Fitting an antibody to an acidic helical surface

How does a binder grip a surface where acidic side chains lie beside small hydrophobic patches? Carboxylates need polar partners if they are to give up their water, while nonpolar patches need a close steric fit. A carrier domain-containing protein from a Pseudomonadota bacterium posed both problems to an antibody Fv. The structures and binding effects described here, however plausible, were computed and not measured.

The target sequence was: MLSALTLDPDIRGVSLNPTDVVQNIIRILRTEFPVLLDIDLQPTTTLLSSGLLDSFAMVTLLASLEQGYAINVDADTLDVMLFETPESIASIVLDAKYHSKG

The starting antibody was: VH: DVQLQESGPSLVKPSQTLSLTCSVTGDSAVSKELSWIRKFPGNRLEYMGFVKDPGSLDYNPSLKSRISITRDTSKNQYYLDLNSVTTEDTATYYCANYYFDYWGQGTLVTVSA VL: DIVLTQSPATLSVTPGNSVSLSCRASQSTEQQPHWYQQKSHESPRLLIKYASLRSSGIPSRFSGSGSGTDFTLSINSVETEDFGMYFCQQTGGDPETFGGGTKLEIK

Computed backbone of the complex, before any changes:
């Protein structure tokens, strides 16, 4: 649901709190992938190696993050291992935010 | 998956130019931006600079007068030149991508007469 | 330059016990610091990004916290493979700088 991924426009110009980003990603994961509703998602929960997240889900999640955080992620430089946990996924957002100034 | 590898001479004489190459291999396109870092005896790390597409550069101000970082996108190689070296430039030299999640193995360069 | 002061310089611990490593910045930056592990004869390994975000493949016994100028890397139930050097790094200032490191060694 794209509306569930639309965040407050005020985050576009402010610092992102890493803990808040992780919690938002957990919320997005539960919203976009109903199979995860039965999983107690923690910041360190493995997603790729556990089989909870496949390549289609990664593409969907990336699109949701780009829309929700108003960022562009350079897919050519993206290490897919960053999708392993909610914490490592959050670093995709923060990297994109701080790279956008370059 | 992605590998970075430093290469170059292990011994350089004072007043010469230290020249190193970083080769990038693998499926990831980390070759857009690459940094050079060195580690002195005694475990002190120093950021030296980076190069990014399309040829933007950033150098540590302490090295700006003697450092040159360049790239060859056709070979996926990055080059470090450090001019007029002294024994104080003896260190292990690393290349790393912009996010510092991929590092080369490091190469020790000794500057000695 | 933003100076990162790491303490203690050496920390001795018995495997199974928990430790905390300190990194203090001479001034704050928006881009909170990163943490690296470097074992003997190895290159640095990124552990924590942006003060608290574990890099992929990093065990949950590693955690980071802090804000402003005071940051902590915690290792719960230290394992024998955890011994080595730990460095913090800031990237918000010019130049980017690293802390002087903490050596984690067996007690």
């Amino acid at each position: 649901m794209l509306s569930a991924l639309t965040l407050d426009p005020d985050i576009r110009g402010v610092s992102l709190n890493p803990t808040d980003v992780v919690q938002n990603i957990i919320r997005i994961l539960r919203t976009e992938f109903p199979v995860l509703l039965d999983i107690d998602l923690q910041p360190t929960t493995t997603l790729l190696s556990s089989g909870l997240l496949d390549s289609f889900a990664m593409v969907t999640l990336l699109a949701s993050l780009e829309q929700g955080y108003a960022i562009n992620v350079d897919a050519d430089t993206l290490d897919v291992m960053l999708f392993e946990t909610p914490e490592s996924i959050a670093s995709i957002v923060l990297d994109a935010k701080y790279h956008s100034k370059g | 998956d992605v590998q970075l590898q430093e290469s170059g001479p292990s011994l350089v004489k004072p007043s010469q130019t230290l020249s190193l190459t970083c080769s990038v291999t693998g499926d990831s396109a980390v070759s857009k931006e690459l940094s050079w870092i060195r580690k002195f005896p005694g475990n002190r790390l120093e950021y030296m600079g980076f190069v990014k597409d399309p040829g933007s550069l950033d150098y540590n101000p302490s090295l700006k007068s003697r450092i040159s970082i360049t790239r060859d996108t056709s070979k996926n190689q990055y080059y470090l030149d450090l001019n007029s070296v002294t024994t104080e430039d003896t260190a292990t030299y690393y290349c790393a991508n912009y996010y510092f999640d991929y590092w080369g193995q490091g190469t020790l360069v000794t500057v000695s007469a | 330059d933003i100076v990162l002061t790491q303490s203690p310089a050496t920390l001795s611990v018995t495997p199974g016990n928990s430790v905390s490593l300190s990194c203090r910045a001479s001034q704050s930056t928006e881009q909170q610091p990163h943490w690296y592990q470097q074992k003997s004869h190895e290159s640095p390994r990124l552990l924590i990004k942006y003060a608290s975000l574990r890099s992929s493949g990093i065990p949950s016994r590693f955690s980071g916290s802090g804000s402003g100028t005071d940051f902590t890397l915690s290792i719960n139930s230290v394992e024998t493979e955890d011994f080595g050097m730990y460095f913090c790094q800031q990237t918000g200032g010019d130049p980017e700088t690293f802390g002087g490191g903490t050596k984690l060694e067996i007690k």

Numbering ran sequentially along each chain, without an antibody scheme. Binder residues are labelled heavy or light, and other numbered residues belong to the target. In the starting model, light CDR-L2 lay against the target's helices, while heavy CDR-H3 reached Asp79, Asp95 and His99. Each trial was built on the best design so far and compared with it.

Trial 1. Heavy tyrosine 99 to asparagine came with light proline 33 to leucine. The tyrosine had rested against target Asp95 and His99; the proline had no steady contact. Computed binding went up, and both replacements were kept. The asparagine hydrogen-bonded to Asp95. The leucine stayed off the target, but light Gln31 moved from Tyr98 to Pro18, and light Gln32 took over at Tyr98. Either replacement could have been responsible.

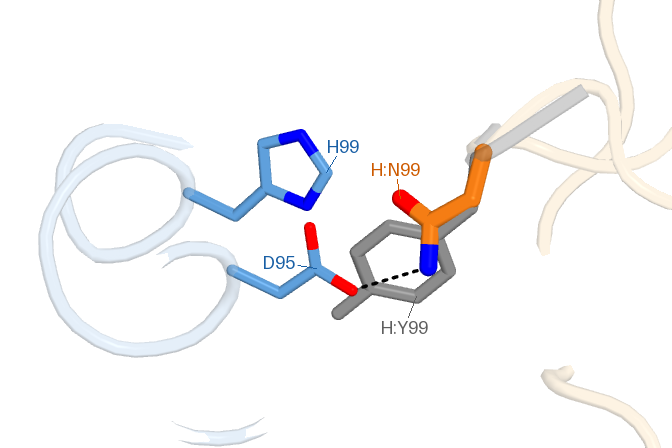
Heavy tyrosine 99 to asparagine beside target Asp95 and His99, with the old side chain gray, the new one orange and target residues blue. Only one of the repeated predictions is pictured each time, with dashes for its possible hydrogen bonds; the text goes by what most predictions agree on, which may be fewer bonds.

Trial 2. Light arginine 54 to threonine was paired with light serine 56 to glutamate. The arginine had touched Thr44 and held Glu87 by a salt bridge and a backbone hydrogen bond; the serine had grazed Met81, Glu84 and Ser88. The pair was predicted to impair binding and was dropped. Threonine still hydrogen-bonded to Glu87, but the glutamate lay against Glu84, where like charges may have repelled.

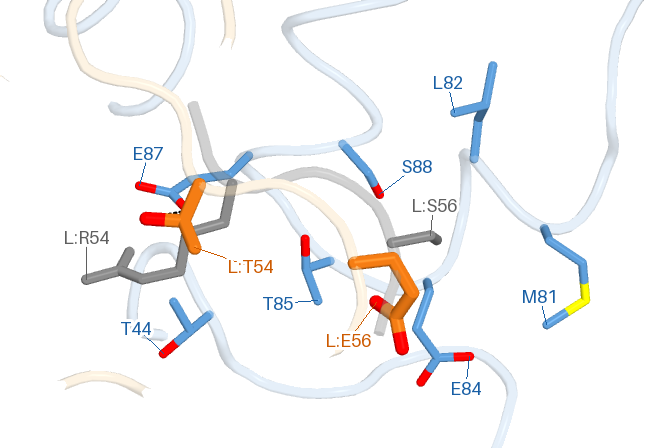
Light arginine 54 to threonine and serine 56 to glutamate, with target Thr44, Met81, Glu84 and Glu87.

Trial 3. Light leucine 53 to phenylalanine changed a CDR-L2 side chain nestled among Pro18, Glu87, Ala90, Ser91 and Leu94. Computed binding went down, so leucine stayed. The ring reached Val22 but left Ser91. New contacts formed elsewhere, including at target His99, while heavy Tyr102 lost its hydrogen bond to Asp79. The extra bulk probably shifted the whole interface.

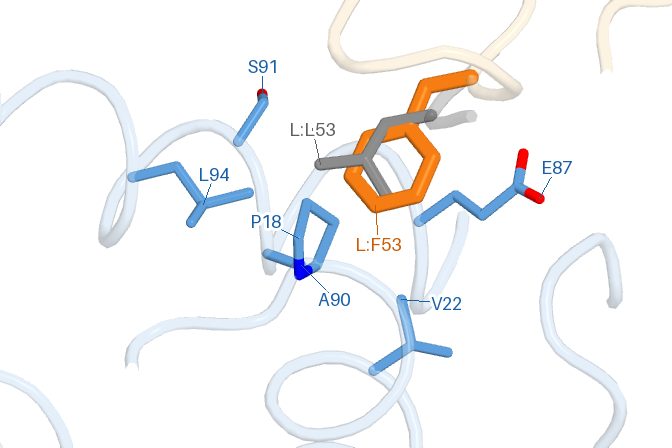
Light leucine 53 to phenylalanine, with target Pro18, Val22, Ala90 and Leu94.

Trial 4. Light leucine 53 to tyrosine altered the same contact with the patch around Pro18 and Ala90. The predicted loss was large, and the replacement was rejected. No reliable bound arrangement emerged. Plausibly, the patch accommodated a ring poorly and a ring bearing a hydroxyl even less well.

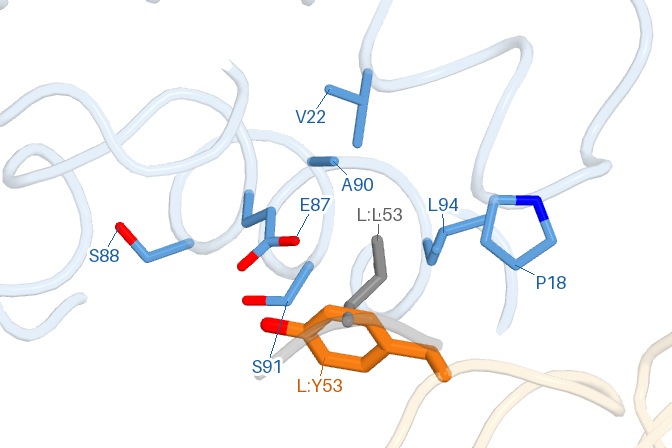
Light leucine 53 to tyrosine, with target Pro18, Val22, Ala90 and Leu94.

Trial 5. Light serine 52 to threonine accompanied light serine 56 to lysine. The first serine had brushed Pro18, Thr19 and Glu87, the second Met81, Glu84 and Ser88. Computed binding was essentially unchanged, and neither was kept. Threonine remained peripheral, while lysine touched Met81 and formed a salt bridge with Asp79. Such a bridge may barely repay the cost of displacing water.

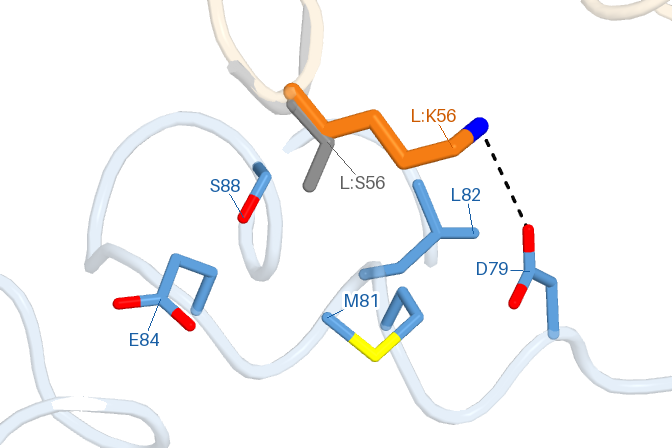
Light serine 56 to lysine, with target Asp79, Met81 and Glu84.

Trial 6. Heavy tyrosine 98 to arginine was combined with light leucine 53 to aspartate. The tyrosine had leaned on target His99, and the leucine on the Pro18 patch. Computed binding fell sharply, and both were discarded. The complex could not be modelled with confidence. A carboxylate between nonpolar residues and Glu87 was a likely liability, although the arginine may have contributed.

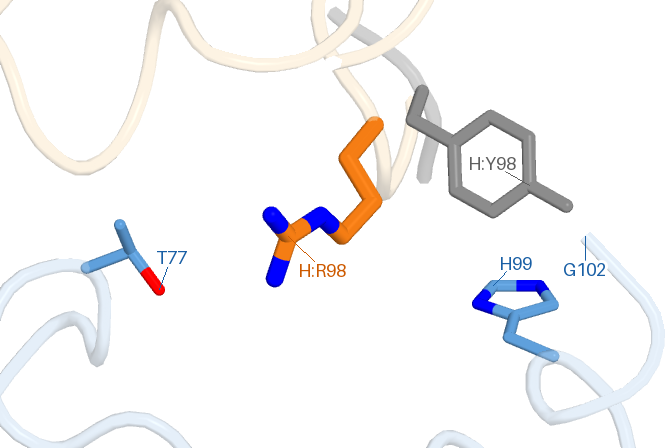
Heavy tyrosine 98 to arginine, overlaid on the earlier design's pose, with target Thr77, His99 and Gly102.

Trial 7. Heavy alanine 29 to valine, in CDR-H1, came with heavy asparagine 99 to histidine. The alanine had skimmed Asp76, Thr77 and Leu78; the asparagine had hydrogen-bonded to Asp95. Predicted binding held level, and the pair was not adopted. Valine only grazed Leu78, while histidine lay against Asp95 and preserved the hydrogen bond, apparently an even exchange.

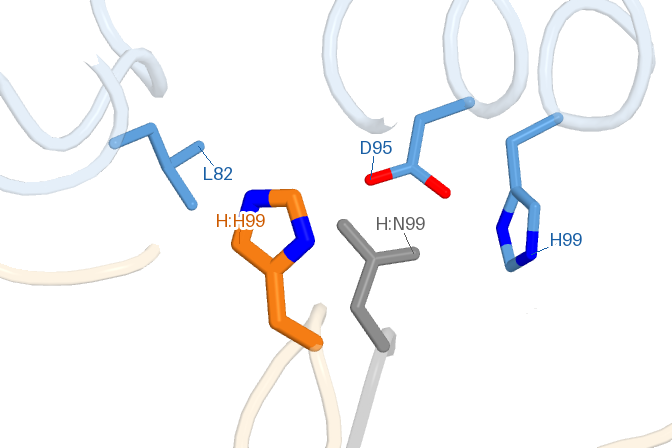
Heavy asparagine 99 to histidine, with target Leu82, Asp95 and His99.

Trial 8. Next came heavy serine 31 to threonine and light leucine 53 to proline. The serine had no lasting target contact, whereas the leucine covered the Pro18 patch. A large predicted loss ruled the pair out. There was no dependable structure to inspect, but proline could have both removed packing and distorted the CDR-L2 backbone.

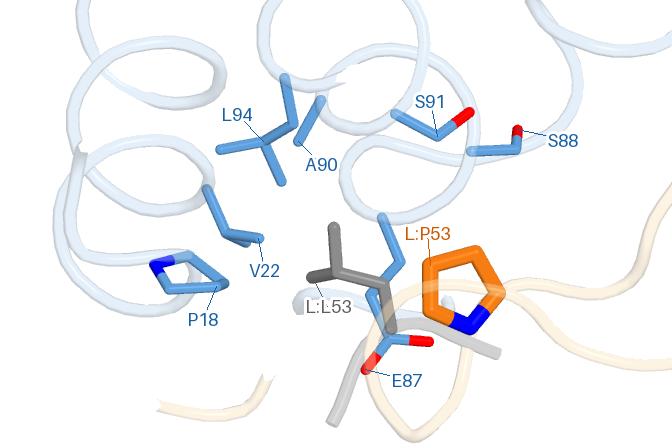
Light leucine 53 to proline, with target Pro18, Glu87, Ala90 and Leu94.

Trial 9. Heavy asparagine 99 to serine joined light tyrosine 50 to leucine. Both old residues had hydrogen-bonded to Asp95, and the tyrosine had also packed against Leu94, Asp95 and Tyr98. The replacements were predicted to impair binding severely and were dropped. The binder's placement became uncertain. Losing the aromatic face and its hydroxyl was a plausible cause, though inseparable from the serine's effect.

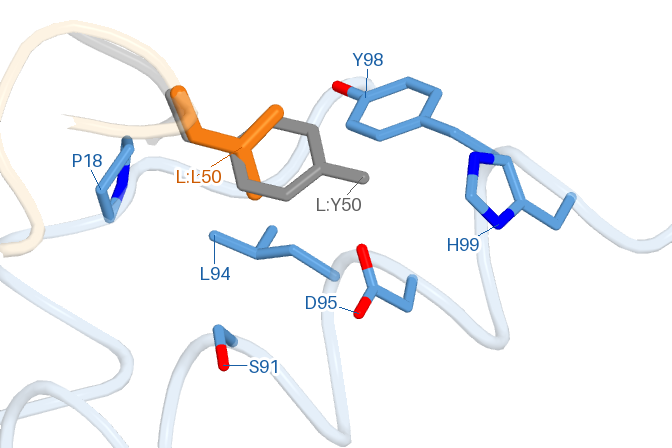
Light tyrosine 50 to leucine, overlaid on the earlier design's pose, with target Leu94, Asp95 and Tyr98.

Trial 10. Heavy aspartate 101 to arginine reversed a charge in CDR-H3, at a residue with no steady target contact. Computed binding went up, making this the best design so far. The arginine lay against Asp79 and formed a salt bridge with it. Heavy Tyr102 gained packing there too, and light Ser56 met Met81, although heavy Tyr98 left His99. The old aspartate had been near Asp79 in the starting model, so attraction had probably replaced repulsion.

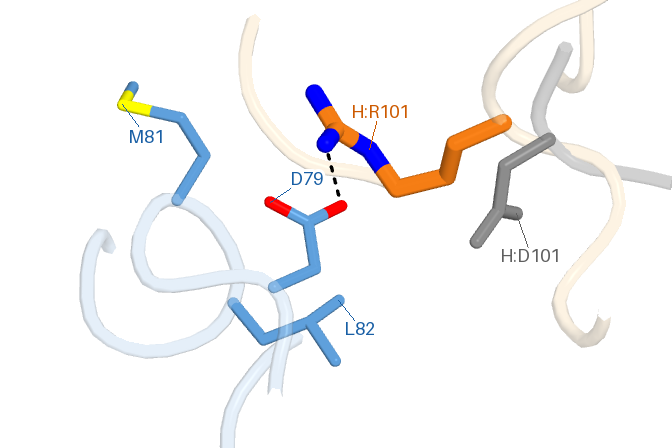
Heavy aspartate 101 to arginine, with target Asp79, Met81 and Leu82.

Trial 11. Heavy glutamate 33 to aspartate was tried with light leucine 53 to lysine. The glutamate had touched target His99, and the leucine Pro18, Glu87, Ala90 and Ser91. Computed binding went far down, and neither was retained. No trustworthy complex was obtained. Even with Glu87 nearby, a positive charge may have been a poor substitute for nonpolar packing.

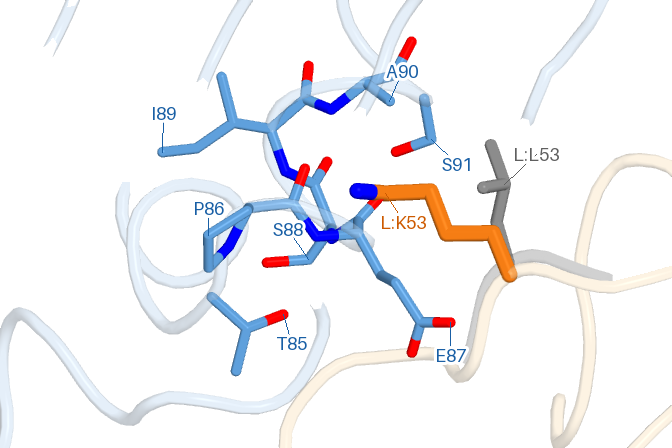
Light leucine 53 to lysine, overlaid on the earlier design's pose, with target Glu87, Ala90 and Ser91.

Trial 12. Heavy glutamate 33 to aspartate returned, now with heavy tyrosine 98 to phenylalanine. The glutamate had contacted target His99; the tyrosine had only glancing contacts, including Asp79 and His99. The result was a predicted loss, and both were set aside. Phenylalanine settled against His99, but aspartate made no steady contact, perhaps because it was too short. Some packing at Asp79 and Met81 also disappeared. This milder loss suggested that lysine had contributed to the previous one.

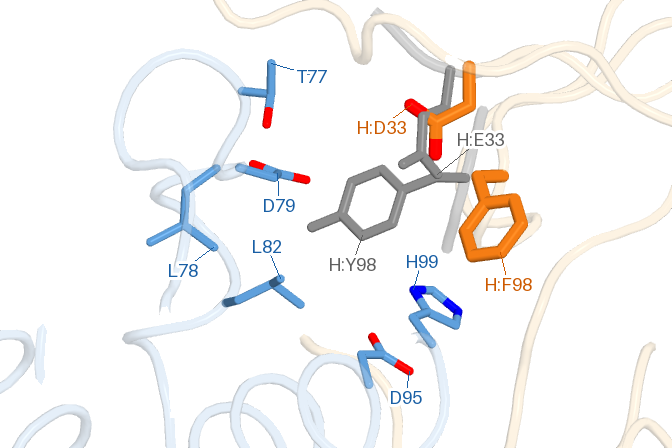
Heavy tyrosine 98 to phenylalanine and glutamate 33 to aspartate, with target Asp79, Asp95 and His99.

Trial 13. Light serine 52 to valine came with light arginine 54 to histidine. The serine had lightly touched Pro18, Thr19 and Glu87; the arginine had contacted Thr44 and bridged to Glu87. The pair was predicted to improve binding and was carried forward. Valine packed against Pro18, while histidine lay on Glu87, keeping the backbone hydrogen bond and bonding to its side chain. Light Tyr50 gained contact with Ser91 and the Asp95 backbone, though some packing at Asp79 and Met81 was lost. A closer CDR-L2 fit may have outweighed the missing salt bridge, but neither replacement was tested alone.

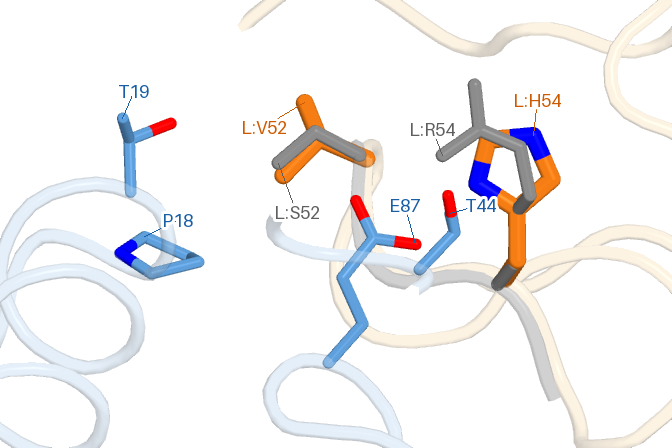
Light arginine 54 to histidine and serine 52 to valine, with target Pro18, Thr19, Thr44 and Glu87.

Trial 14. Heavy arginine 101 to lysine accompanied light tyrosine 50 to tryptophan. The arginine had paired with Asp79, and the tyrosine had engaged Ser91, Leu94, Asp95 and Tyr98. Computed binding went down, and both were rejected. Tryptophan reached Pro18 and bonded to the Asp95 side chain, but not its backbone. Lysine scarcely reached Asp79, and heavy Asn99 lost the hydrogen bond it had by then formed there. These losses apparently outweighed a new salt bridge from heavy Lys32 to Asp74.

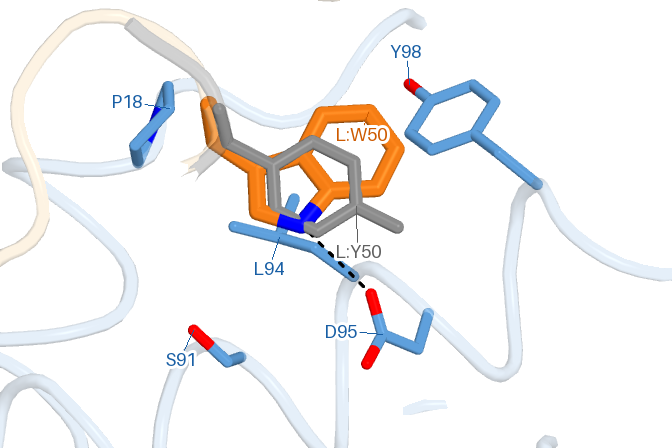
Light tyrosine 50 to tryptophan, with target Pro18, Ser91, Leu94, Asp95 and Tyr98.

Trial 15. Heavy asparagine 99 to tyrosine restored the starting residue in place of one hydrogen-bonded to Asp79. Predicted binding hardly moved, so asparagine remained. Tyrosine rested on Asp95, heavy Arg101 switched from Asp79 to Asp95 and Ser91, and light Tyr50 gave up some contacts. The loop seemed able to trade acidic partners, and asparagine held no clear advantage in this setting.

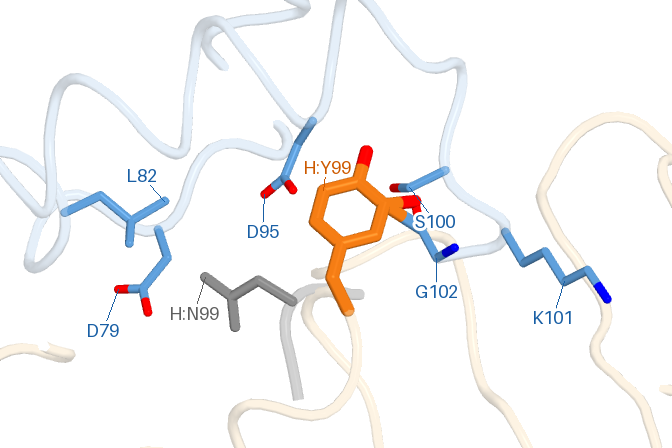
Heavy asparagine 99 to tyrosine, with target Asp79, Leu82 and Asp95.

Trial 16. Light threonine 91 to aspartate changed a CDR-L3 residue without a persistent target contact. Computed binding stayed about the same, and threonine was retained. The aspartate made no steady contact either, so its charge was probably too distant to matter.

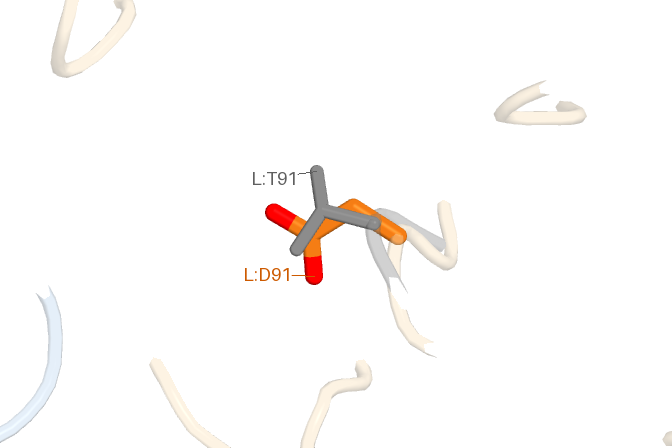
Light threonine 91 to aspartate, with no target residue close enough to be drawn.

Trial 17. Heavy tyrosine 98 to histidine was paired with heavy asparagine 99 to arginine. The tyrosine had hydrogen-bonded to the backbone of Asp79, and the asparagine to its side chain. Neither gain nor loss was predicted, and the pair was left behind. Histidine packed against Asp79, and arginine against Asp95 and His99, perhaps compensating for the lost bonds.

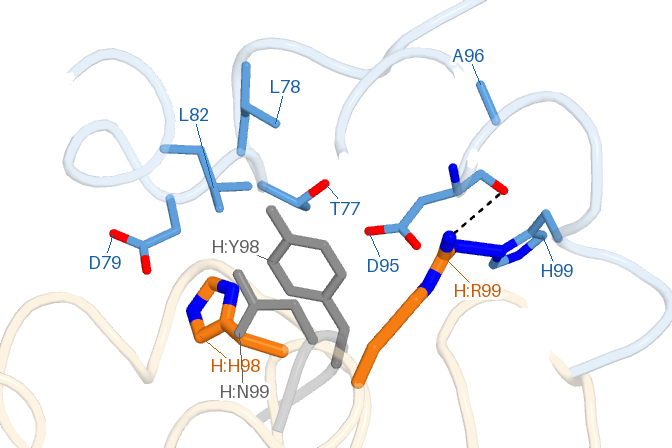
Heavy tyrosine 98 to histidine and asparagine 99 to arginine, with target Asp79, Asp95 and His99.

Trial 18. Light glutamine 32 to tyrosine came with light leucine 53 to serine. The glutamine had rested on target Tyr98, and the leucine on the Pro18 patch. The predicted loss was large, and both were discarded. Without a reliable structure, contacts could not explain it, though serine was plausibly too small and polar for the patch.

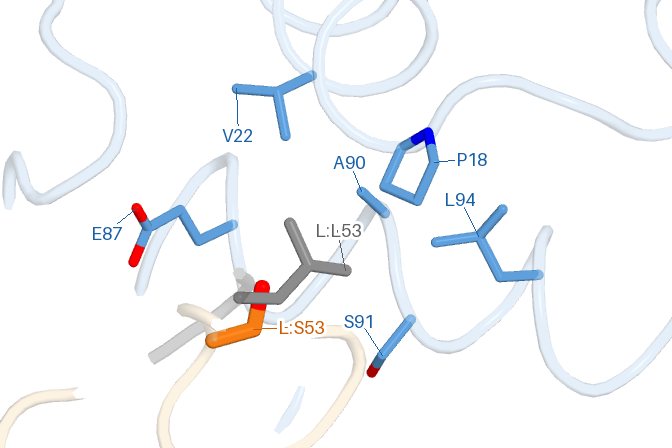
Light leucine 53 to serine, with target Pro18, Glu87, Ala90 and Ser91.

The best design overall came from trial 13. It carried heavy Asn99 and Arg101 with light Leu33, Val52 and His54. Its interface was modelled confidently, and its predicted binding was far better than at the start.

Its sequence was: VH: DVQLQESGPSLVKPSQTLSLTCSVTGDSAVSKELSWIRKFPGNRLEYMGFVKDPGSLDYNPSLKSRISITRDTSKNQYYLDLNSVTTEDTATYYCANYNFRYWGQGTLVTVSA VL: DIVLTQSPATLSVTPGNSVSLSCRASQSTEQQLHWYQQKSHESPRLLIKYAVLHSSGIPSRFSGSGSGTDFTLSINSVETEDFGMYFCQQTGGDPETFGGGTKLEIK

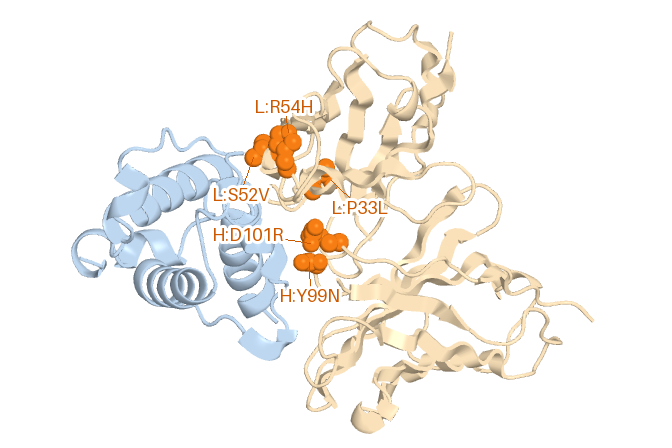
The whole final complex, with the target pale blue, the binder pale orange and side chains that differ from the start as orange spheres.

What, then, did this target want? The predictions favored a closely fitted CDR-L2, with light Leu53 supplying a medium-sized aliphatic side chain against Pro18 and Ala90, and light Tyr50 supplying an aromatic face and hydrogen bonds to Asp95, which also paired with light Lys49. A small nonpolar residue at light 52 and a hydrogen-bonding histidine at light 54 were favored together. Near target Asp79, the predictions favored arginine at heavy 101, accompanied by hydrogen bonds from heavy Tyr98 and heavy Tyr102, while heavy 99 tolerated several side chains.

Above all, the predictions argued against disturbing light Leu53. Aromatic replacements there lowered computed binding on their own, and charged residues, serine and proline each appeared in pairs with large predicted losses. Replacing light Tyr50, shortening heavy Glu33 and placing an acid at light 56 also looked unfavorable, although that evidence came only from paired replacements.